Researcher: A leucine in a loop of our target, Secreted Protein from Streptomyces, lies among the aromatic rings of a helical minibinder.

The target sequence is: MTRATPGRRARTVAGAFLLAATAALSTASVAVGAPDQRTCHIREGVTHQDTLGNAFTKDLYCENSPGKLYARASFVAPVTGMLNSTTSWFVCWTMGEPHPGGNNVWYYTQGEETVQMPSINAWGTIPANHLWTDQDPYPGLPRCPWW

The starting binder is: QEELLEEFEEEMEDAYEEGVAQGLKDFDVSPFFDVAQKYMKKVKDPEIKSKVFDVFIDTLHEFEELAAAQ

A model of the two together, with the target as the first chain:
């Protein structure tokens, strides 16, 4: 069974850059003009696949508050993972339990750590009030395949 | 479409019972995913598809909770 620590985003073993990378640290540059990254937007052609084999060909890239990811769009569902990033991608939306944001829209993504149901590999839904969207469901993002 | 849901539920129950019989810590959960993938493709009615997903999540969760208690 493929085992993963989802949401790490780490790709390569970085062991060979030990001390030689000191110059790279000086590039923590001050941002030149705040980019429009603080607003949510659709990224066409960005692909993802979840543990069930569902393929997604776009995502919503959006600022968000960290939070729990639930196996279903419900606060009583198992918590599959934790979304620890504050700018994240979301591949689809679904309708679920009403949440404090005043709607019942939830967004699907993969977290950085597993909590319950480890074979799901931290995929789950988070209430829309965690995303800095100006409209829920976000225009152009598909509904999740399980509805 | 209700018949597909019933077939799915039975296949999930069979996978669960087989896992219990085989010893939970060594059981490969792939059958749960394989069955779920099969029926998610077969079922077209969104309401029934949602129920298939719910049953998949509940059955897998119960199985993994039981396995963790070993």
């Amino acid at each position: 069974m493929t085992r993963a620590t989802p949401g790490r985003r780490a790709r390569t073993v970085a062991g060979a850059f030990l001390l030689a990378a000191t110059a790279a640290l000086s590039t923590a540059s001050v941002a030149v003009g705040a980019p429009d990254q603080r607003t949510c937007h659709i990224r066409e052609g960005v692909t993802h696949q979840d543990t069930l084999g569902n393929a997604f060909t776009k995502d919503l890239y959006c600022e968000n508050s960290p939070g729990k990811l639930y196996a279903r769009a419900s606060f009583v569902a198992p918590v599959t993972g934790m979304l620890n990033s504050t700018t994240s991608w979301f591949v689809c939306w679904t309708m679920g339990e009403p949440h404090p944001g005043g709607n019942n829209v939830w967004y699907y993504t993969q977290g950085e750590e597993t909590v319950q149901m480890p074979s799901i590999n931290a995929w789950g839904t988070i209430p829309a009030n965690h995303l800095w969207t100006d409209q829920d469901p976000y225009p152009g993002l598909p509904r999740c395949p399980w509805w | 479409q209700e018949e597909l849901l019933e077939e799915f539920e039975e296949e999930m129950e069979d996978a669960y019972e087989e896992g219990v019989a085989q010893g939970l810590k060594d059981f490969d959960v792939s059958p749960f995913f394989d069955v779920a993938q099969k029926y998610m493709k077969k079922v077209k009615d969104p309401e029934i598809k949602s129920k298939v997903f719910d049953v998949f999540i509940d059955t897998l969760h119960e199985f993994e909770e039981l396995a963790a208690a070993q």

What surrounds that leucine?

Modeller: That is target L52. The site also offers nonpolar surface at W146, M117 and I120, and a positive charge at R72, all faced by the binder's second and third helices. Every structure and outcome here is predicted, and none of these binders has been made or measured.

Researcher: Each round's substitutions go into the best binder so far, the reference. Should I worry that F56S might wreck binding?

Modeller: Yes, binding is predicted to worsen. F56, in the third helix, rests against target L52 and I120, whereas serine keeps no lasting contact. Hydrogen bonds appear elsewhere, but apparently cannot make up for the lost nonpolar cover. The start remains the reference.

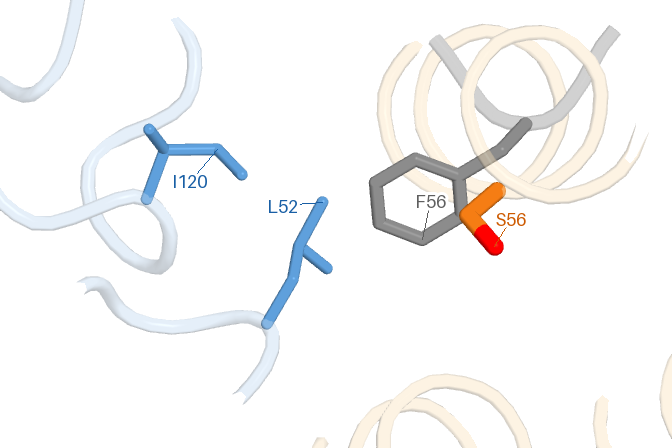
F56S beside target L52 and I120, with the old side chain gray, the new one orange and target residues blue. Dashes in these pictures mark polar contacts in a single prediction; a bond that most other predictions lack is treated as absent in the text.

Researcher: Would one expect H61I to bind less well than the reference?

Modeller: Yes, far weaker binding is expected. Further along that helix, H61 lies against target P78 and M117. With isoleucine, the binder cannot be placed reliably. A flat ring may suit this patch better than a branched chain.

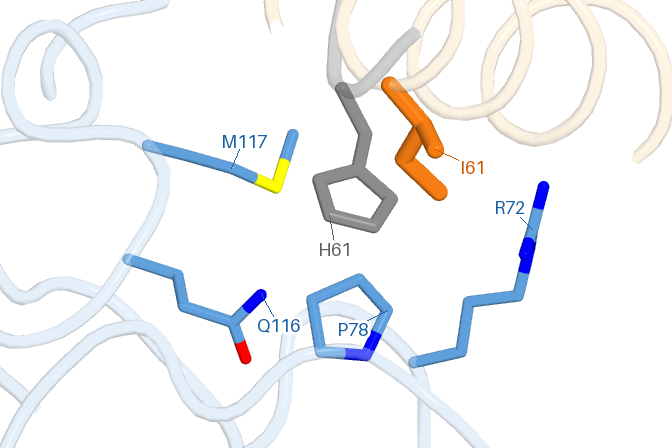
H61I with target R72, P78, Q116 and M117.

Researcher: Does L24A give the target a stronger partner?

Modeller: Yes, a much stronger one in the predictions. Position 24 is in a binder loop, and neither leucine nor alanine steadily touches the target, so the contacts don't explain the gain. The L24A variant becomes the reference.

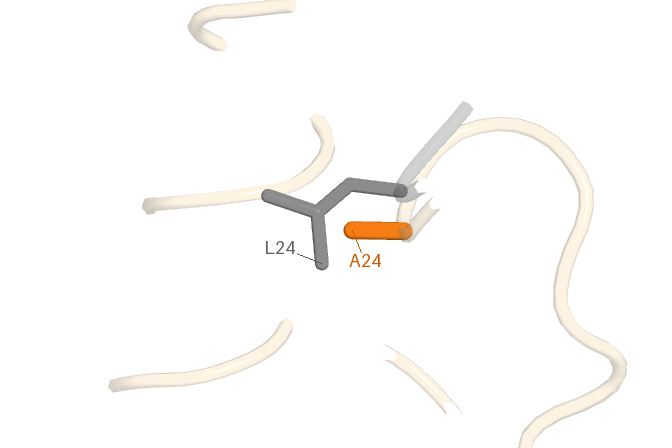
L24A, with no target residue near enough to draw.

Researcher: Is F53H likely to harm binding?

Modeller: No, it is predicted to be neutral. F53, in the third helix, meets target L52, R72 and W146. Histidine retains only W146, which may be enough for a ring that is usually uncharged. The reference keeps phenylalanine.

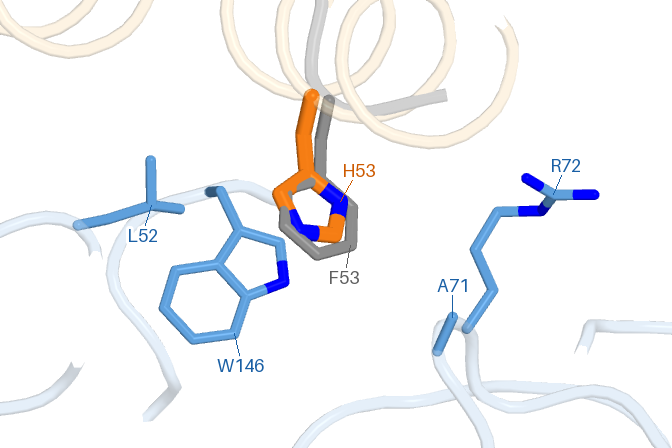
F53H with target L52, A71, R72 and W146.

Researcher: I'm worried F56I might damage binding. Should I be?

Modeller: Yes, predicted binding falls. Both side chains touch target L52, but binder I57 loses target R72, and binder Q37 moves its hydrogen bond from the backbone of target L52 to that of T51. Being hydrophobic seems insufficient here, and the ring's shape may matter. F56 stays.

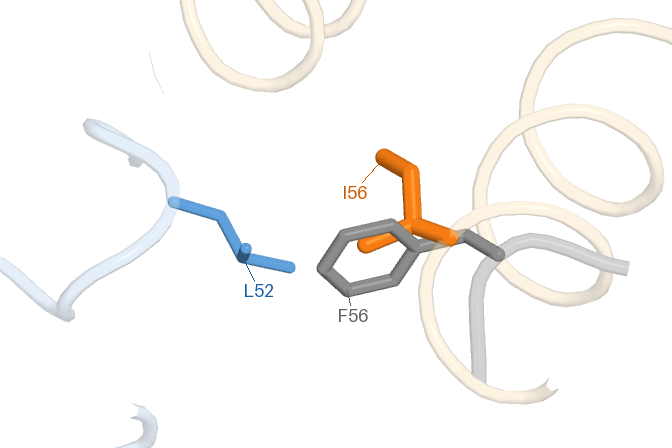
F56I beside target L52.

Researcher: Would you anticipate weaker binding from M40W with P46D?

Modeller: Yes, weaker binding is anticipated. In the second helix, tryptophan touches target W146 as M40 does. In the third, aspartate gives up proline's contact with target W147, and binder K49 also leaves W146. Less cover on those tryptophans could explain it, though neither substitution can be singled out.

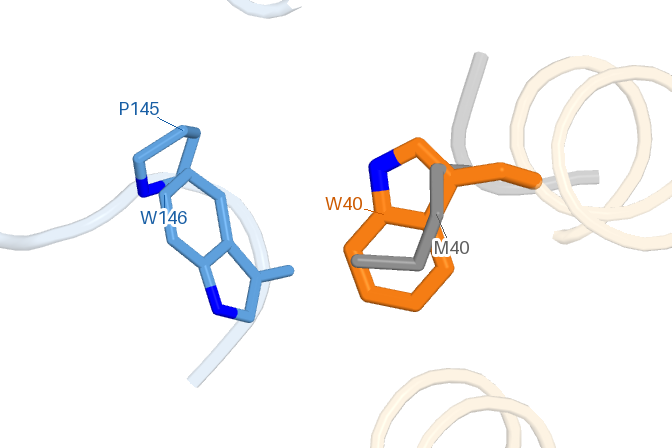
M40W with target P145 and W146.

Researcher: Do K49Y and L60M together make a stronger partner?

Modeller: No, a far weaker one is predicted. Both are in the third helix. Tyrosine keeps lysine's contact with target W146, adds P145 and hydrogen-bonds to N54. However, L60 sits against target M117 and I120, while methionine only grazes M117 and S119. Binder E64 also loses target P118 and its bond to the S119 backbone. Loosening there may outweigh the tyrosine's new contacts.

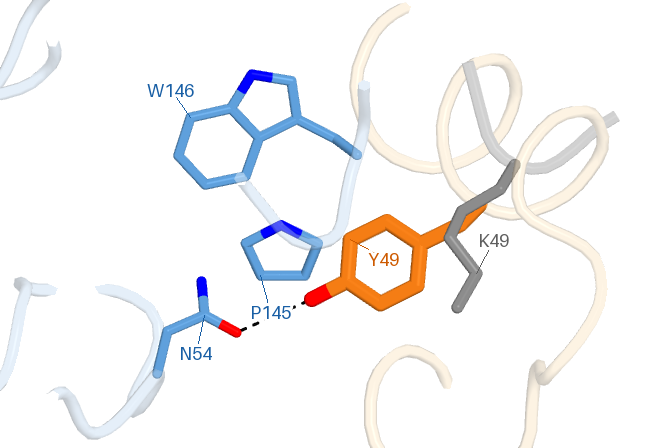
K49Y with target N54, P145 and W146.

Researcher: Is F33N with M40R likely to be harmful?

Modeller: Yes, very harmful, as modelled. F33, in the second helix, spans target T51, L52, S119 and I120. Asparagine replaces that with a hydrogen bond to the T51 backbone, while arginine at 40 still touches target W146. Losing the ring that bridges separate target segments is a plausible cause, but the new charge may contribute.

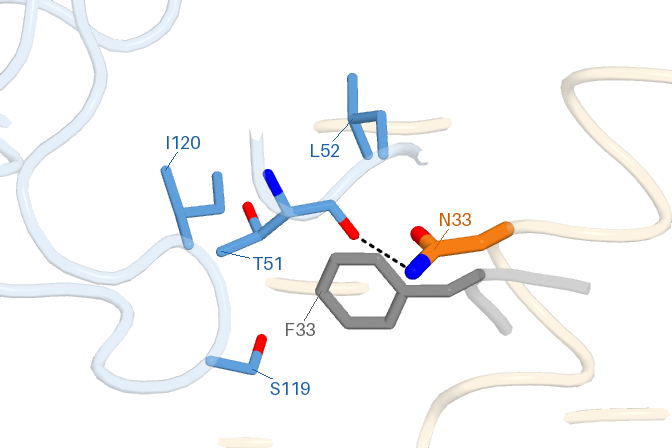
F33N with target T51, L52, S119 and I120.

Researcher: Should I be concerned about F33E with P46I?

Modeller: Yes, binding is predicted to worsen sharply. No dependable arrangement of the complex emerges, so the new contacts are unknown. A carboxylate would probably fit poorly where F33 covers target L52 and I120, although the proline beside target W147 changes too. None of these pairs is carried forward.

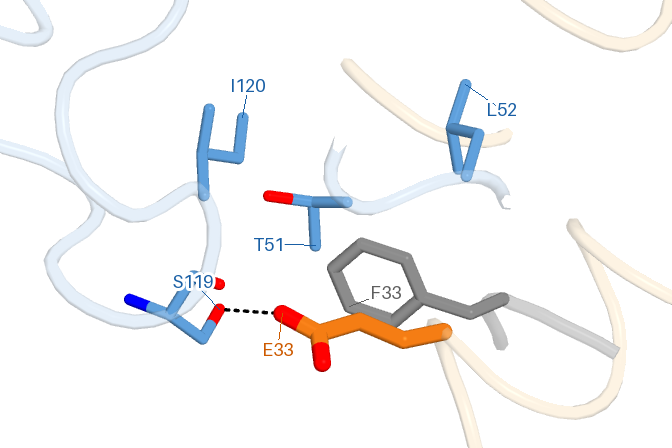
F33E with target T51, L52, S119 and I120.

Researcher: Would P46F be expected to bind less well?

Modeller: No, comparable binding is expected. Phenylalanine keeps proline's contact with target W147 and also reaches R143 and W146. Extra contact at this end seems to add little, and P46 stays.

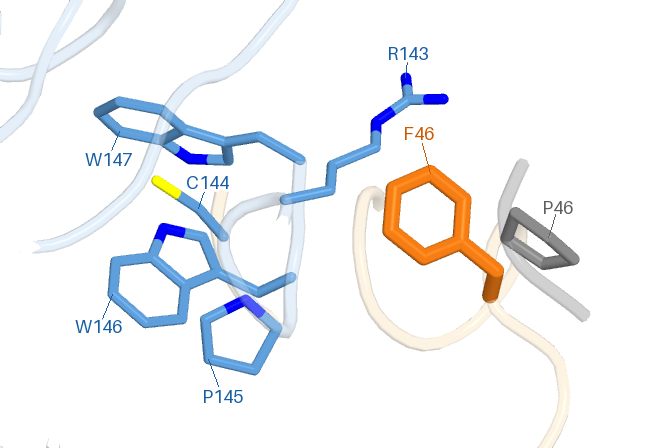
P46F with target R143, P145, W146 and W147.

Researcher: Does the target get a stronger partner from I57W?

Modeller: No, a much weaker one is computed. I57, in the third helix, nestles among target A71, R72 and M117. With tryptophan, the binder has no trustworthy placement, which suggests that the space cannot take so bulky a side chain. I57 is retained.

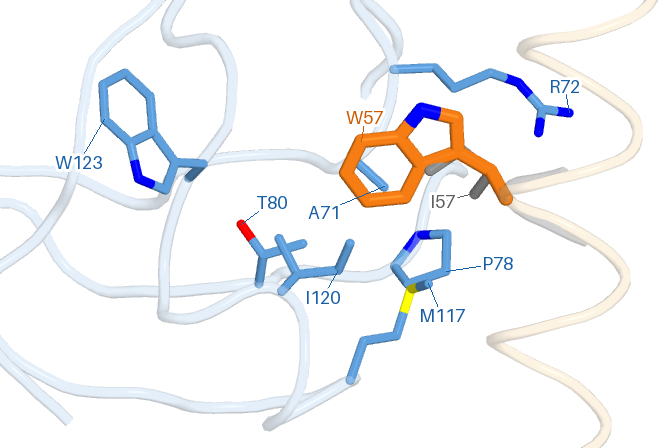
I57W with target residues including A71, R72 and M117.

Researcher: Are A15L and H61Y together likely to hurt?

Modeller: No, they are predicted to help, and both enter the reference. Tyrosine lies against target P78 and M117 as histidine does, consistent with a preference for a ring. Position 15, in the first helix, has no steady target contact either way. A broader ring or better packing within the binder could be responsible, and this round cannot separate them.

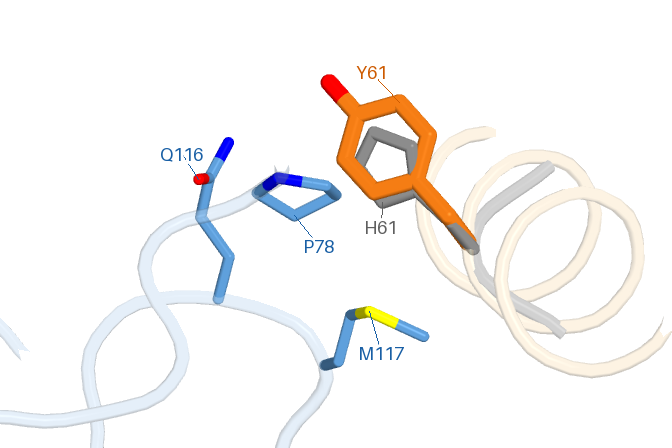
H61Y with target P78, Q116 and M117.

Researcher: Need I worry that F53Y spoils binding?

Modeller: No, predicted binding is about the same. The ring still meets target L52 and W146, and tyrosine adds a hydrogen bond to the A71 backbone, while binder I57 loses target R72. The new bond may only repay the cost of taking a hydroxyl out of water. F53 stays.

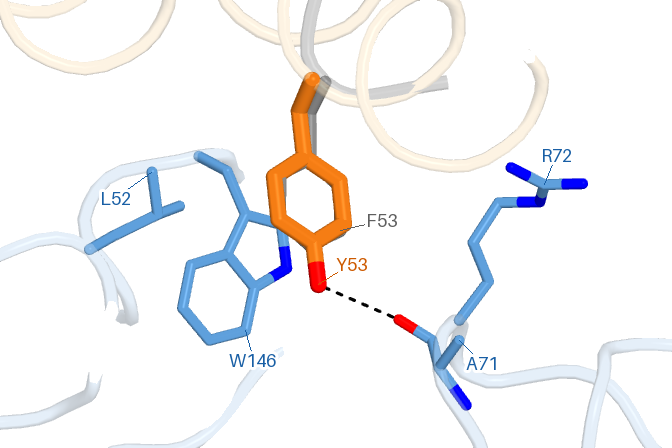
F53Y with target L52, A71, R72 and W146.

Researcher: Would one anticipate poorer binding from F33L with K49F?

Modeller: Yes, poorer binding is anticipated, so neither is kept. Leucine holds target T51 but lets go of L52, S119 and I120. Phenylalanine at 49 adds target P145 to W146, while binder M40 shifts from W146 to L52. Leucine may lack the reach of F33, though its effect isn't isolated.

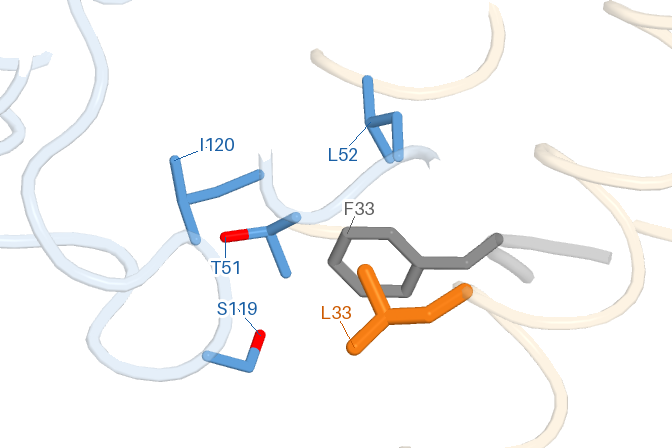
F33L with target T51, L52, S119 and I120.

Researcher: Does A36Y make a stronger partner?

Modeller: Yes, a stronger one is predicted, and it becomes the reference. Alanine, in the second helix, only brushes target L52. Tyrosine settles against it, and neighbouring binder Q37 gains contact with target G53. The ring probably fills spare room around the leucine.

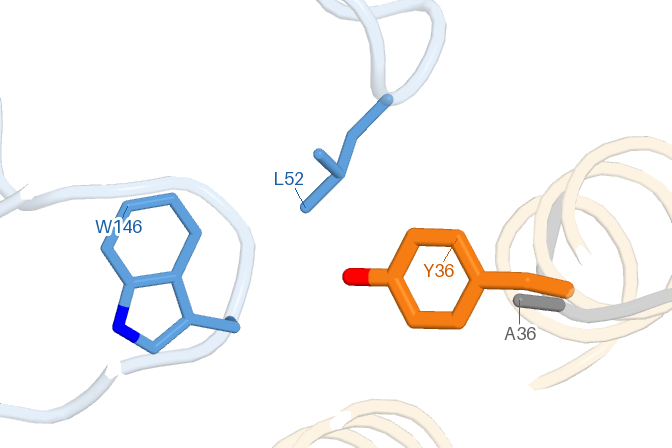
A36Y with target L52 and W146.

Researcher: Is D54Q likely to do harm?

Modeller: No, the modelled effect is neutral. In this reference, D54 of the third helix hardly reaches target R72. Glutamine rests against it but gives up the negative charge, perhaps an even trade. D54 remains.

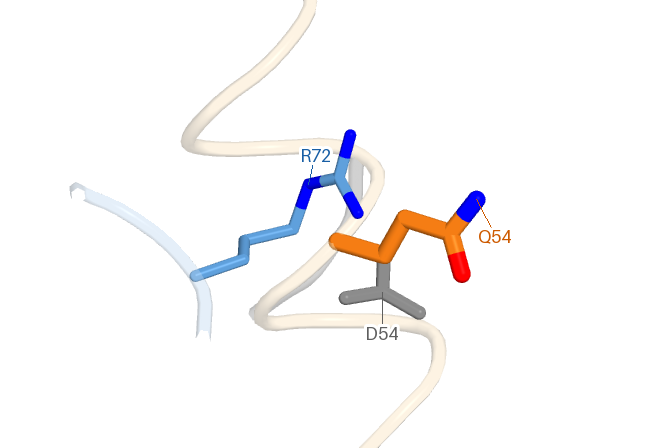
D54Q beside target R72.

Researcher: Might E65K wreck binding?

Modeller: No, it is predicted to leave binding alone. E65, late in the third helix, skims target Q116, and lysine makes no steady contact. Such a peripheral position seems to tolerate either charge. The reference is unchanged.

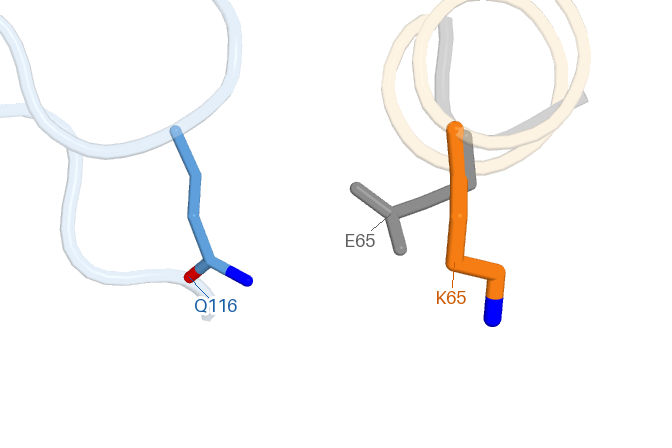
E65K beside target Q116.

Researcher: Would you expect S50P to bind less well?

Modeller: No, similar binding is expected. Both residues just brush target W146, though binder P46 loses target W147. Proline often disrupts helices, but may be tolerated this early in the third. S50 stays.

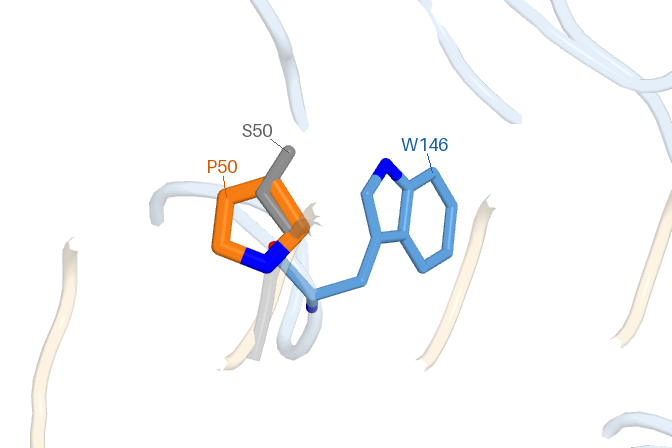
S50P beside target W146.

Researcher: Do P46L and F53E give the target a stronger partner?

Modeller: No, a far weaker one is predicted. Leucine preserves the contact with target W147. Glutamate keeps target W146 but loses L52 and R72, and binder Q37 leaves target G53. Histidine at 53 also loses L52 and R72 without penalty, so a negative charge in nonpolar surroundings is the likelier problem, though P46L could share the blame.

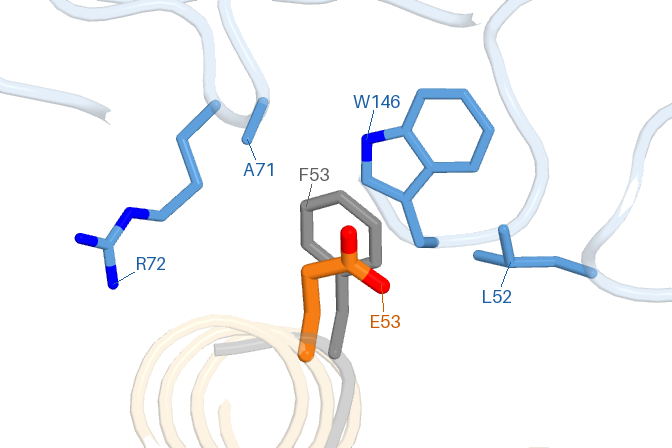
F53E with target L52, A71, R72 and W146.

Researcher: Which design comes out best overall?

Modeller: The one carrying A15L, L24A, A36Y and H61Y, which is predicted to bind far better than the start.

Its sequence is: QEELLEEFEEEMEDLYEEGVAQGAKDFDVSPFFDVYQKYMKKVKDPEIKSKVFDVFIDTLYEFEELAAAQ

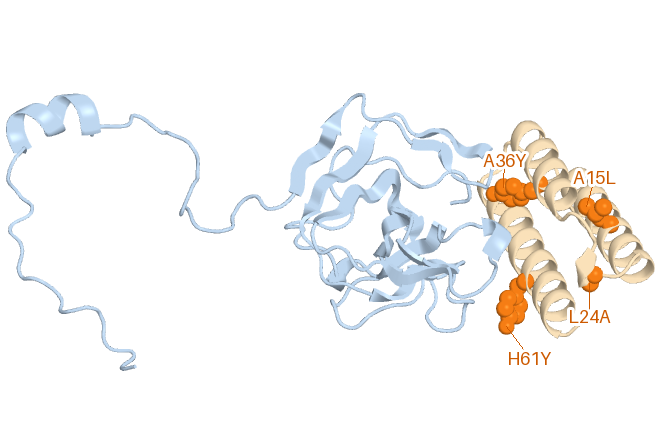
The final complex, with the target pale blue, the binder pale orange and side chains that differ from the start as orange spheres.

Researcher: What does this target want from a binder?

Modeller: The predictions favor aromatic rings around target L52, supplied by binder F33, Y36, F53 and F56, with histidine or tyrosine also acceptable at 53. Around target M117, they favor isoleucine at 57, leucine at 60 and a ring at 61. The evidence for 33 and 60 comes only from paired substitutions. Binder Q37 hydrogen-bonds to the target L52 backbone, binder D58 forms a salt bridge with target R72, and binder E64 hydrogen-bonds to target S119, although no round varies them. Away from the interface, alanine is favored over leucine at 24.

Binder positions 46, 50, 54 and 65 each tolerate a change without gain. The predictions argue against removing the ring at 33, 56 or 61, crowding 57 with tryptophan, or putting a negative charge at 33 or 53.